# Designing a minibinder against a lysozyme inhibitor domain

The target is a C-type lysozyme inhibitor domain-containing protein from Rhodanobacteraceae: MKPPRTLLIIPALLLAGCQTPAPGVTAKTFSYRCDDGRSVQASYPDADTAVLTLAGHAHRLHIARSADGARYVGDTWQWWTKGMHDASLAPLKPGETYASAPGVACHAP

The starting binder has 91 residues: GKKISISVEDDDGNSLSVELDEDDGELRLKNVEFKSDEKIAYKLYEKLKKKIKKELSDEYEDIAIEYRALPDEEDGDDYFIIDIEARKKKR

Predicted starting complex, target first:
């Protein structure tokens, strides 16, 4: 059993230094299978970005406000994660920044 | 400027504490990064989310509690980001 840990969250003021990934740093890729049978690969190269690969094409999505999890929007897609292993993929209609269409559930082992 | 502290704890004694600052009717904790085991962090985040909604919903609305993970290659620990925002209800 792992020892108990206290997680202290330091206010953002103490983290005011901006750090971008160094050149050559590769973000870890997660492989999701969606309930409609498609495959999605996602990476999160920085705090505000998700890069999705769908059918061999990369889409760059940006963080948007959400009540929980992390919601990314861009191109014609919304990607909404709940933890690291569960997400919803929904299409965006023209002009939308919040998907009105229902999303499909996707899961990464 | 009011400060609100909220703490949660799991069955194994792991804990997560946040301090929220209220300024001009907005309660905020923005882009705080931390490292933890993924399963521990997610369980504590879920407990924190429930506790914030339970304790703050009488006074605050539009509560948003975001959780993002930036995977790291260190021994089982990853970077996690929690964002919290809420707006004080008008009287």
């Amino acid at each position: 059993m792992k020892p108990p840990r206290t997680l202290l969250i330091i206010p953002a003021l103490l983290l005011a230094g901006c750090q971008t990934p160094a050149p050559g740093v590769t973000a870890k890729t997660f492989s999701y299978r969606c309930d409609d049978g498609r495959s999605v690969q996602a990476s999160y190269p920085d705090a505000d970005t998700a890069v999705l690969t769908l059918a061999g094409h990369a889409h760059r999505l940006h963080i948007a406000r959400s009540a929980d999890g992390a919601r990314y929007v861009g191109d014609t897609w919304q990607w909404w994660t709940k933890g690291m292993h569960d997400a919803s993929l929904a299409p965006l209609k023209p002009g939308e920044t919040y998907a009105s269409a229902p999303g499909v559930a996707c899961h990464a082992p | 400027g009011k400060k609100i502290s909220i703490s949660v704890e799991d069955d194994d004694g792991n804990s997560l504490s946040v301090e929220l600052d209220e300024d001009d009717g907005e309660l905020r904790l923005k882009n705080v990064e931390f490292k933890s085991d993924e399963k521990i962090a997610y369980k504590l985040y879920e407990k924190l989310k429930k506790k914030i909604k339970k304790e703050l919903s009488d006074e605050y609305e539009d509560i948003a509690i975001e959780y993002r993970a930036l995977p790291d290659e260190e021994d089982g620990d990853d970077y996690f980001i929690i964002d919290i925002e809420a707006r004080k209800k008008k009287r």

The binder's fifth strand runs along the target loop from Arg65 to Gly69, pairing backbone to backbone, and reaches target Asp46, Ala47 and Asp48. Its first helix meets target Asp68 and the stretch from Lys82 to His85, while its second and fourth strands touch the target's N-terminal segment.

All structures and effects on binding described here come from computational prediction, not measurement. Each mutant alters the template, meaning the best binder so far.

## 1. Leu70 to Ile, Glu73 to Met

In the binder's fifth strand, Leu70 rests against target Asp46 and Ala47; Glu73, in the following loop, has no stable partner. Together the mutations are predicted to boost binding, and both enter the template.

The binder shifts, with Ile70 keeping the old contacts, Met73 reaching target Thr26 and Ala27, and binder Ala64 meeting target Ala67. Added nonpolar contact may explain the gain, though neither mutation can be credited alone.

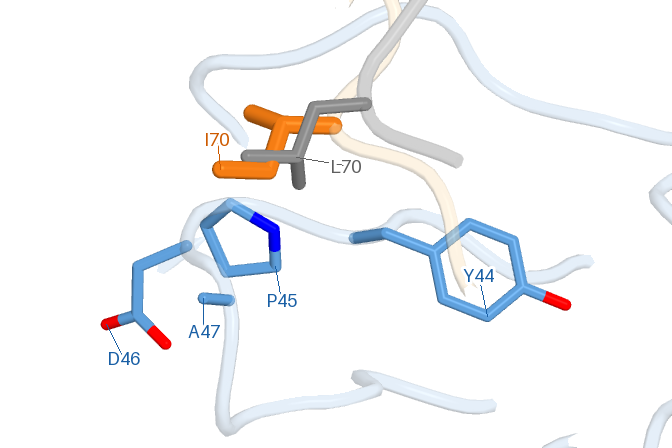
Leu70 to Ile near target Asp46 and Ala47, with the old side chain gray, the new one orange and target residues blue. Dashes in these pictures mark polar contacts in a single prediction; the description keeps to bonds found in a majority of the models.

## 2. Tyr45 to Lys, Glu66 to Trp

The binder's helical Tyr45 and strand residue Glu66 hydrogen-bond to the target backbone at Gly69 and Ser66, respectively. This pair is predicted to diminish binding sharply.

No reliable bound arrangement emerges. Lysine may fail to reproduce the tyrosine's bond, or tryptophan may be too bulky beside the target loop.

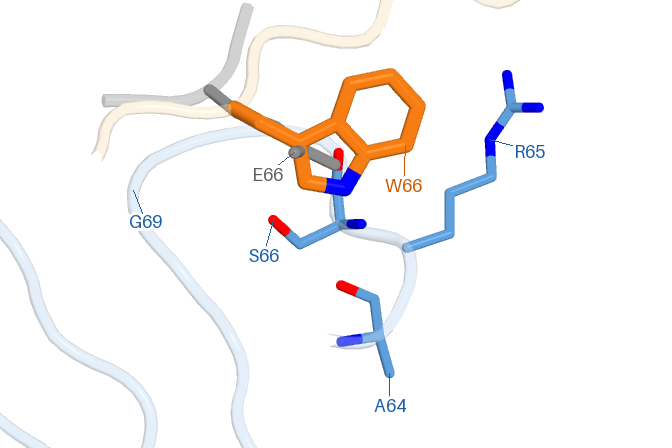
Glu66 to Trp beside target Arg65, Ser66 and Gly69.

## 3. Ala69 to Gly, Ile70 to Lys

On the binder's fifth strand, Ala69 touches target Met84, and Ile70 lies against target Asp46 and Ala47. Predicted binding diminishes greatly, so the template stands.

The binder's placement becomes uncertain. Despite the acidic neighbor, lysine may be a poor substitute for compact hydrophobic packing, although this mutant cannot separate its effect from glycine's.

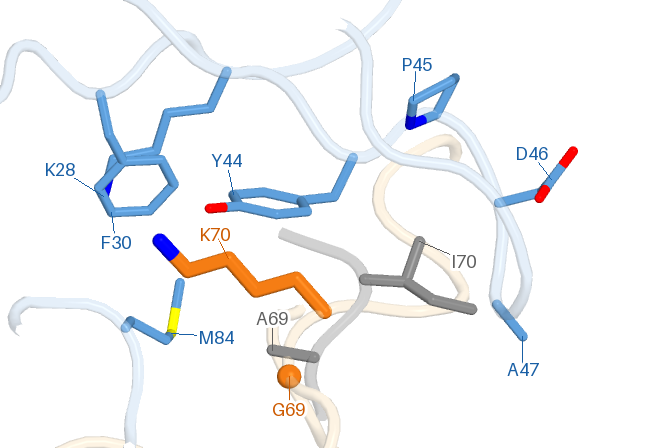
Ala69 to Gly and Ile70 to Lys near target Asp46, Ala47 and Met84.

## 4. Glu66 to His

Binder Glu66, which bonds to the backbone of target Ser66, now changes alone. Histidine is predicted to diminish binding severely.

There is no trustworthy complex to inspect. A shorter, stiffer side chain may be unable to put a polar group where glutamate does.

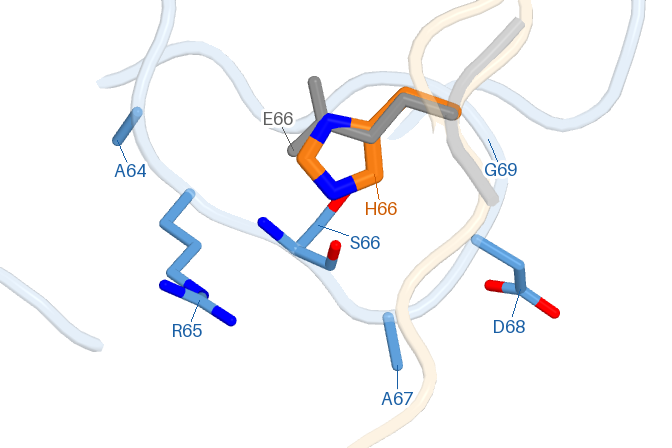
Glu66 to His beside the target loop from Ala64 to Gly69.

## 5. Glu66 to Gln

The same binder glutamate, partner of target Ser66, becomes an uncharged amide. Predicted binding is essentially unchanged, and the template keeps Glu66.

Gln66 still hydrogen-bonds to target Ser66. Elsewhere, binder Pro71 loses target Tyr44 and Met84, while binder Asp62 gains a backbone bond to target Arg65. Set beside histidine, this suggests that length and a flexible polar tip matter more than charge.

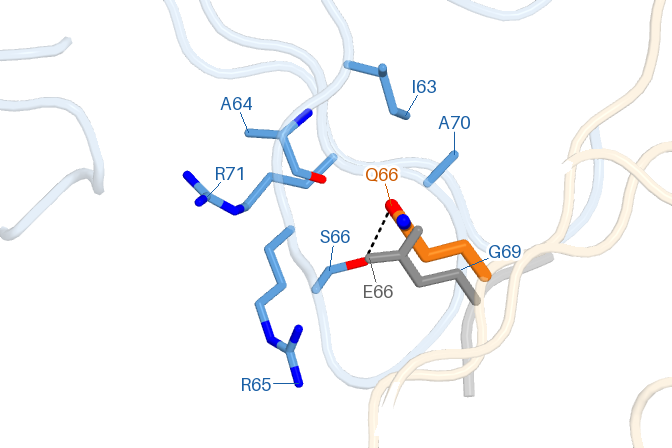
Glu66 to Gln near target Arg65, Ser66 and Arg71.

## 6. Lys49 to His, Arg68 to Ile

Lys49, on the binder's helix, forms a salt bridge with target Asp68. Binder Arg68 bridges to target Asp48, bonds to the backbone of target Ala47 and leans on target Ile63 and Ala70. Replacing both is predicted to diminish binding heavily.

The mutant finds no dependable position, plausibly because two charge pairs vanish and isoleucine lacks arginine's reach and hydrogen-bond donors.

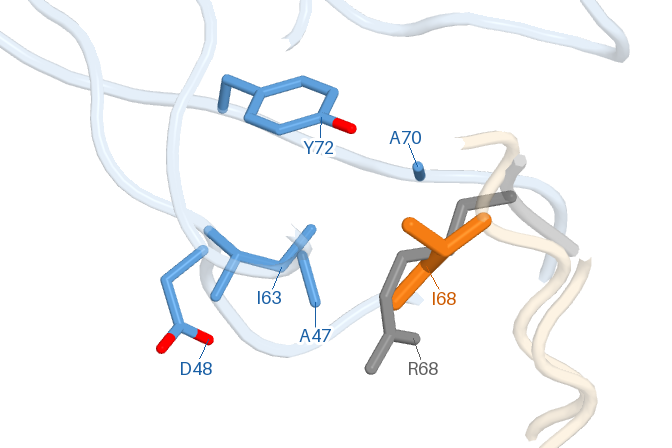
Arg68 to Ile among target Ala47, Asp48, Ile63 and Ala70.

## 7. Lys49 to Glu, Tyr67 to Gln

Binder Lys49 pairs with target Asp68, while binder Tyr67 joins backbones with target Gly69 and covers target Gly83. The mutations are expected to diminish binding greatly.

The complex is poorly defined. Glutamate could repel the target's aspartate, and glutamine removes a broad aromatic surface; either might be responsible.

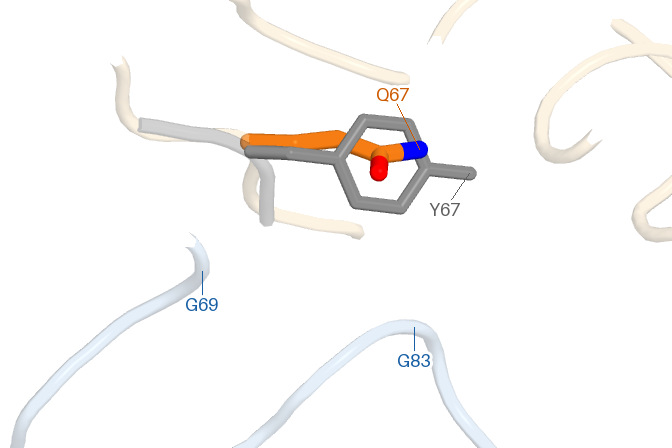
Tyr67 to Gln with target Gly69 and Gly83.

## 8. Ile63 to Val, Glu85 to Gln

The binder's loop residue Ile63 only grazes target Ala67, and its sixth-strand Glu85 forms a salt bridge with target Arg65. Modelled binding holds about level, and neither mutation is kept.

The binder shifts, but Val63 makes the same glancing contact and Gln85 hydrogen-bonds to target Arg65. A neutral polar partner seems adequate for this arginine.

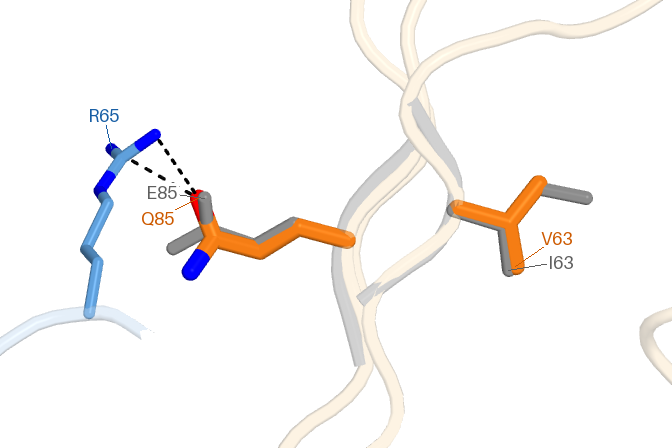
Ile63 to Val and Glu85 to Gln, shown with target Arg65.

## 9. Glu33 to Ile, Ala69 to Gly

Glu33, in the binder's fourth strand, has no lasting target contact in this template; binder Ala69 sits against target Met84. The combination is predicted to boost binding and becomes the template.

Ile33 also lacks a partner, and Gly69 just brushes target Tyr44 and Met84. The binder moves, and its Met73 leaves target Thr26 and Ala27. These contacts do not explain the gain. Glycine's acceptance here does point toward Lys70 as the likelier problem in mutant 3.

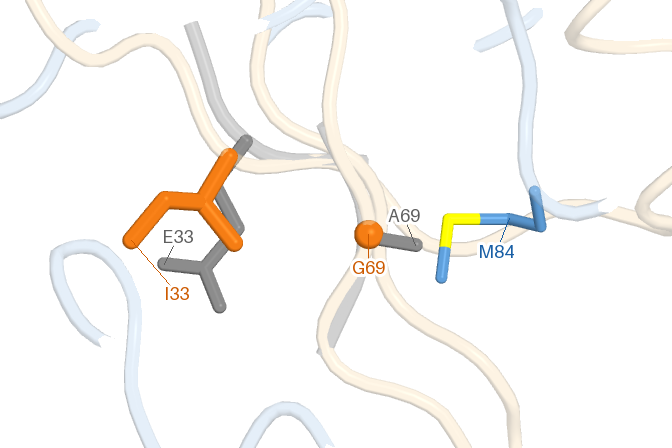
Glu33 to Ile and Ala69 to Gly, shown with target Met84.

## 10. Lys49 to His, Arg68 to Pro

Binder Lys49 and Arg68 still form salt bridges with target Asp68 and Asp48, respectively. Binding is predicted to diminish steeply.

No convincing complex results. Beyond the lost charges, proline restricts the backbone and could distort the strand that lies along the target.

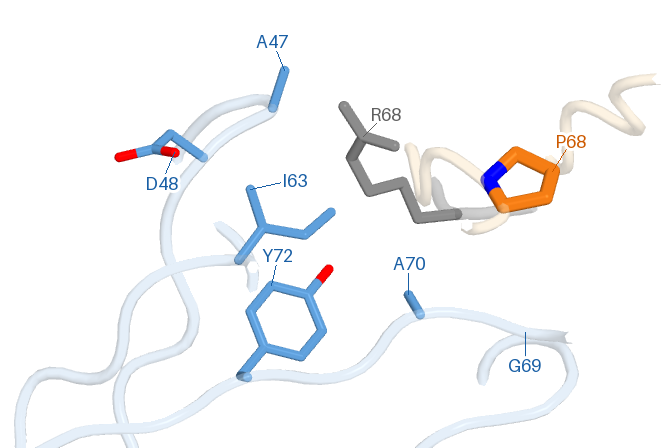
Arg68 to Pro among target Ala47, Asp48, Ile63 and Ala70.

## 11. Ala64 to Ser

At the start of the binder's fifth strand, Ala64 contacts target Ala67. Serine is predicted to boost binding and is carried forward.

Ser64 hydrogen-bonds to the backbone of target Ser66. This mutation stands alone, so the gain belongs to it, probably because a hydroxyl adds a polar anchor with little extra bulk.

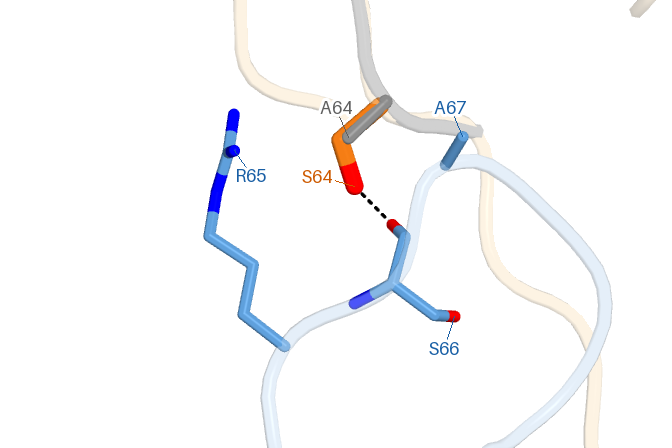
Ala64 to Ser beside target Arg65, Ser66 and Ala67.

## 12. Tyr42 to Gln, Asp78 to Trp

The binder's helical Tyr42 lies over target Lys82 and Gly83, whereas its loop residue Asp78 has no consistent partner. This mutant shows greatly diminished binding in the prediction.

Its docking is unresolved. Losing the tyrosine's flat packing surface is the simpler explanation, but a disruptive tryptophan cannot be excluded.

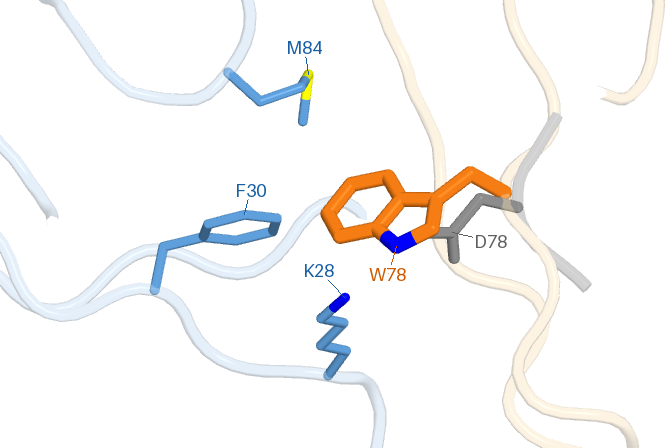
Asp78 to Trp with target Lys28, Phe30 and Met84.

## 13. Pro71 to Ile, Asp72 to Met

Just past the fifth strand, binder Pro71 nestles against target Lys28, Phe30 and Met84. Binder Asp72 touches that lysine and bonds to its backbone. Changing both is predicted to diminish binding strongly.

New contacts cannot be assigned reliably. Proline may hold the loop in a shape that fits this patch, and methionine also gives up aspartate's polar tip.

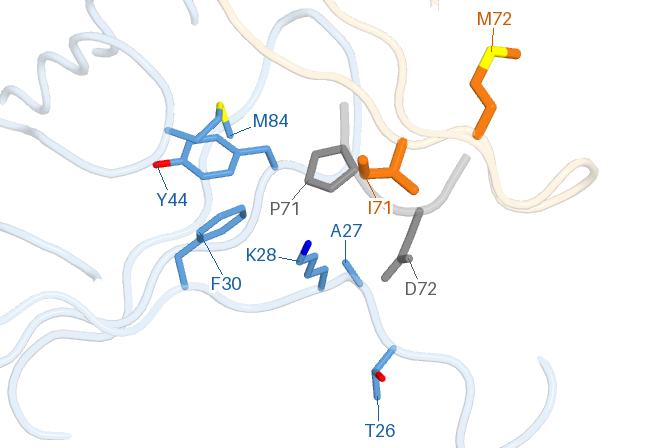
Pro71 to Ile and Asp72 to Met near target Lys28, Phe30 and Met84.

## 14. Glu38 to His

From the binder's helix, Glu38 presses against target Met84 and His85 and hydrogen-bonds to the latter. This one mutation is enough to diminish predicted binding greatly.

The binder has no well-defined placement. Histidine probably cannot match the reach and geometry with which glutamate meets the target's ring.

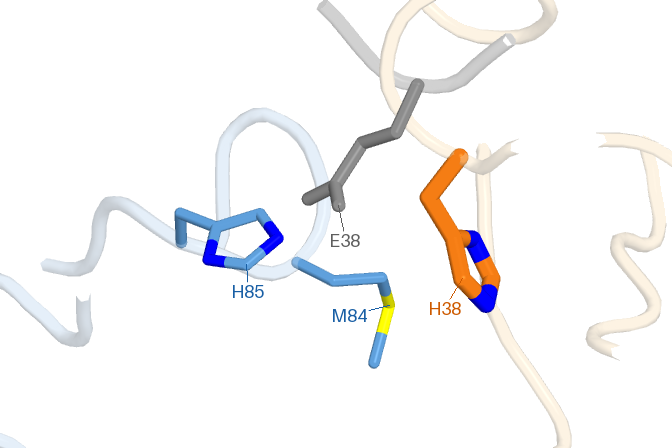
Glu38 to His beside target Met84 and His85.

## 15. Glu38 to Val, Glu85 to Trp

These binder glutamates engage target His85 and Arg65, respectively. Their replacement is predicted to diminish binding by a wide margin.

No credible binding geometry appears. Neither new side chain offers an oxygen to accept a hydrogen bond, so both polar links are probably lost.

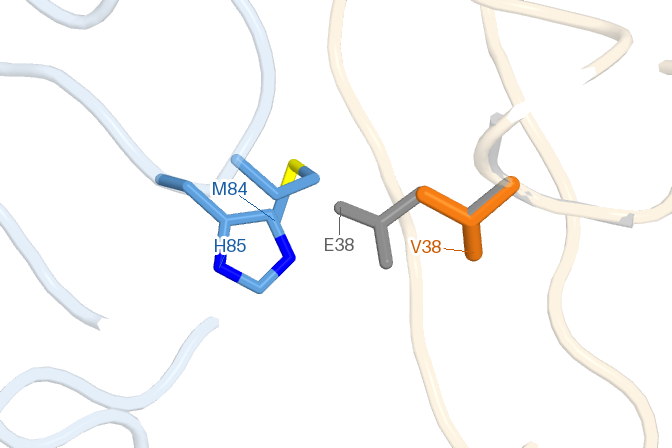
Glu38 to Val beside target Met84 and His85.

## 16. Asp72 to Gly

The binder's loop residue Asp72 rests on target Lys28 and bonds to its backbone. Removing the side chain leaves predicted binding much the same, and the template retains aspartate.

Gly72 only skims target Thr26 and Lys28. The old bond therefore looks dispensable, which casts suspicion on the loss of binder Pro71 in mutant 13, without clearing Met72.

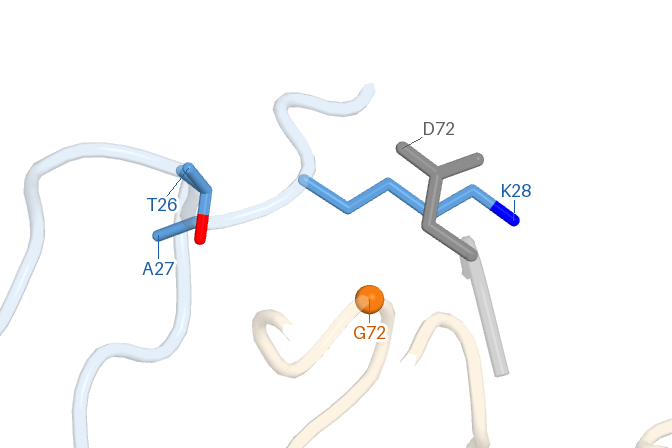
Asp72 to Gly near target Thr26, Ala27 and Lys28.

## 17. Ile65 to Glu, Glu66 to Pro

Within the binder's fifth strand, Ile65 pairs its backbone with target Ala67, and Glu66 bonds to target Ser66. The mutations are predicted to diminish binding drastically.

The resulting model is too uncertain to interpret. Proline may disrupt strand pairing, while a charge replacing isoleucine could unsettle the binder's own packing.

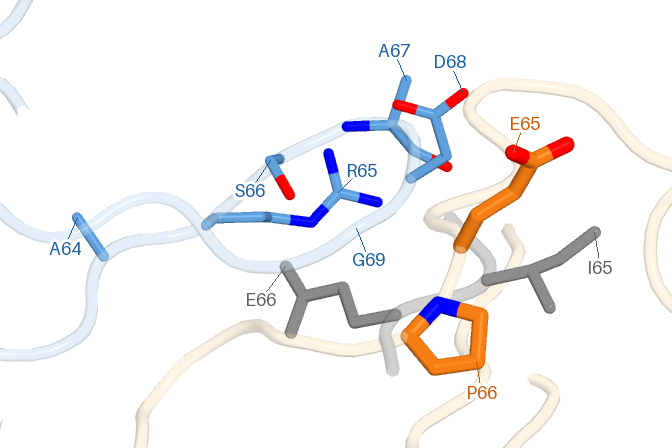
Ile65 to Glu and Glu66 to Pro along target Ala64 to Gly69.

## 18. Tyr67 to Met

Binder Tyr67 pairs with the backbone of target Gly69 and lies against target Gly83. With methionine, predicted binding diminishes greatly.

No clear bound position is found. Methionine could make the same backbone bond, so the missing aromatic side chain is the likely cause, consistent with glutamine in mutant 7.

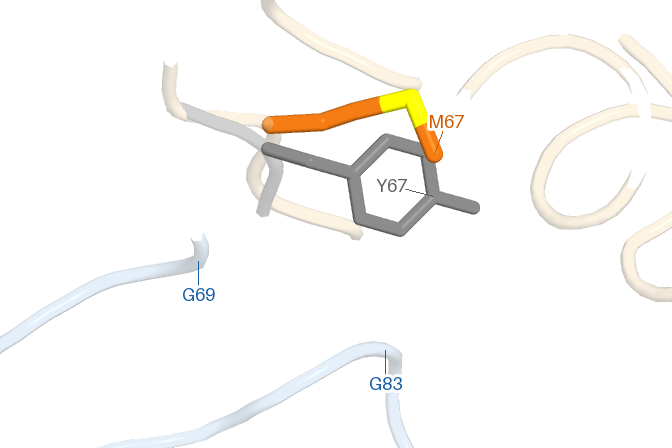
Tyr67 to Met with target Gly69 and Gly83.

## The final design and what the target wants

Mutant 11 is the best overall and is predicted to bind far better than the start. It carries Glu33 to Ile, Ala64 to Ser, Ala69 to Gly, Leu70 to Ile and Glu73 to Met. Its interface is modelled with confidence and no longer includes the starting contacts with the target's N-terminal segment.

Final sequence: GKKISISVEDDDGNSLSVELDEDDGELRLKNVIFKSDEKIAYKLYEKLKKKIKKELSDEYEDISIEYRGIPDMEDGDDYFIIDIEARKKKR

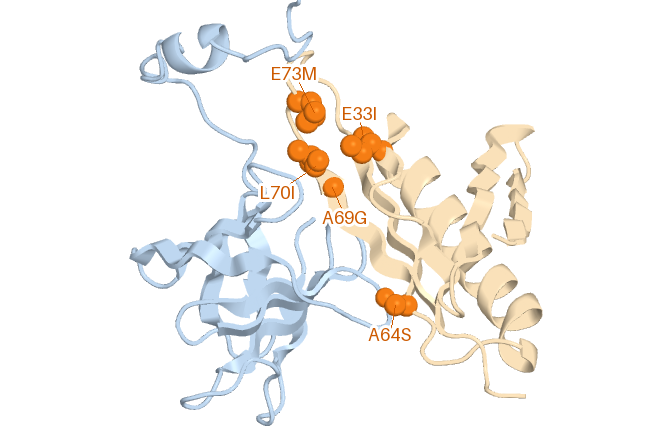
The final complex, with the target pale blue, the binder pale orange and side chains that differ from the start as orange spheres.

The predictions favor a binder strand paired with the target loop from Arg65 to Gly69. Along that strand, they favor a small hydroxyl at 64, glutamate or glutamine at 66, and tyrosine at 67. On the binder's helix, they favor Glu38 facing target His85. Each of these preferences has support from a single mutation.

Paired mutations suggest, less directly, keeping binder Lys49 and Arg68 opposite the target's aspartates, along with the binder's aromatic Tyr42 and Tyr45 and its nonpolar Ile65, Ile70 and Pro71. Binder position 85 appears to accept an acid or an amide against target Arg65, and position 72 tolerates glycine.

The predictions disfavor proline within the pairing strand, rings in place of binder Glu38 or Glu66, and changes that strip away the interface tyrosines or the positive charges facing target Asp48 and Asp68.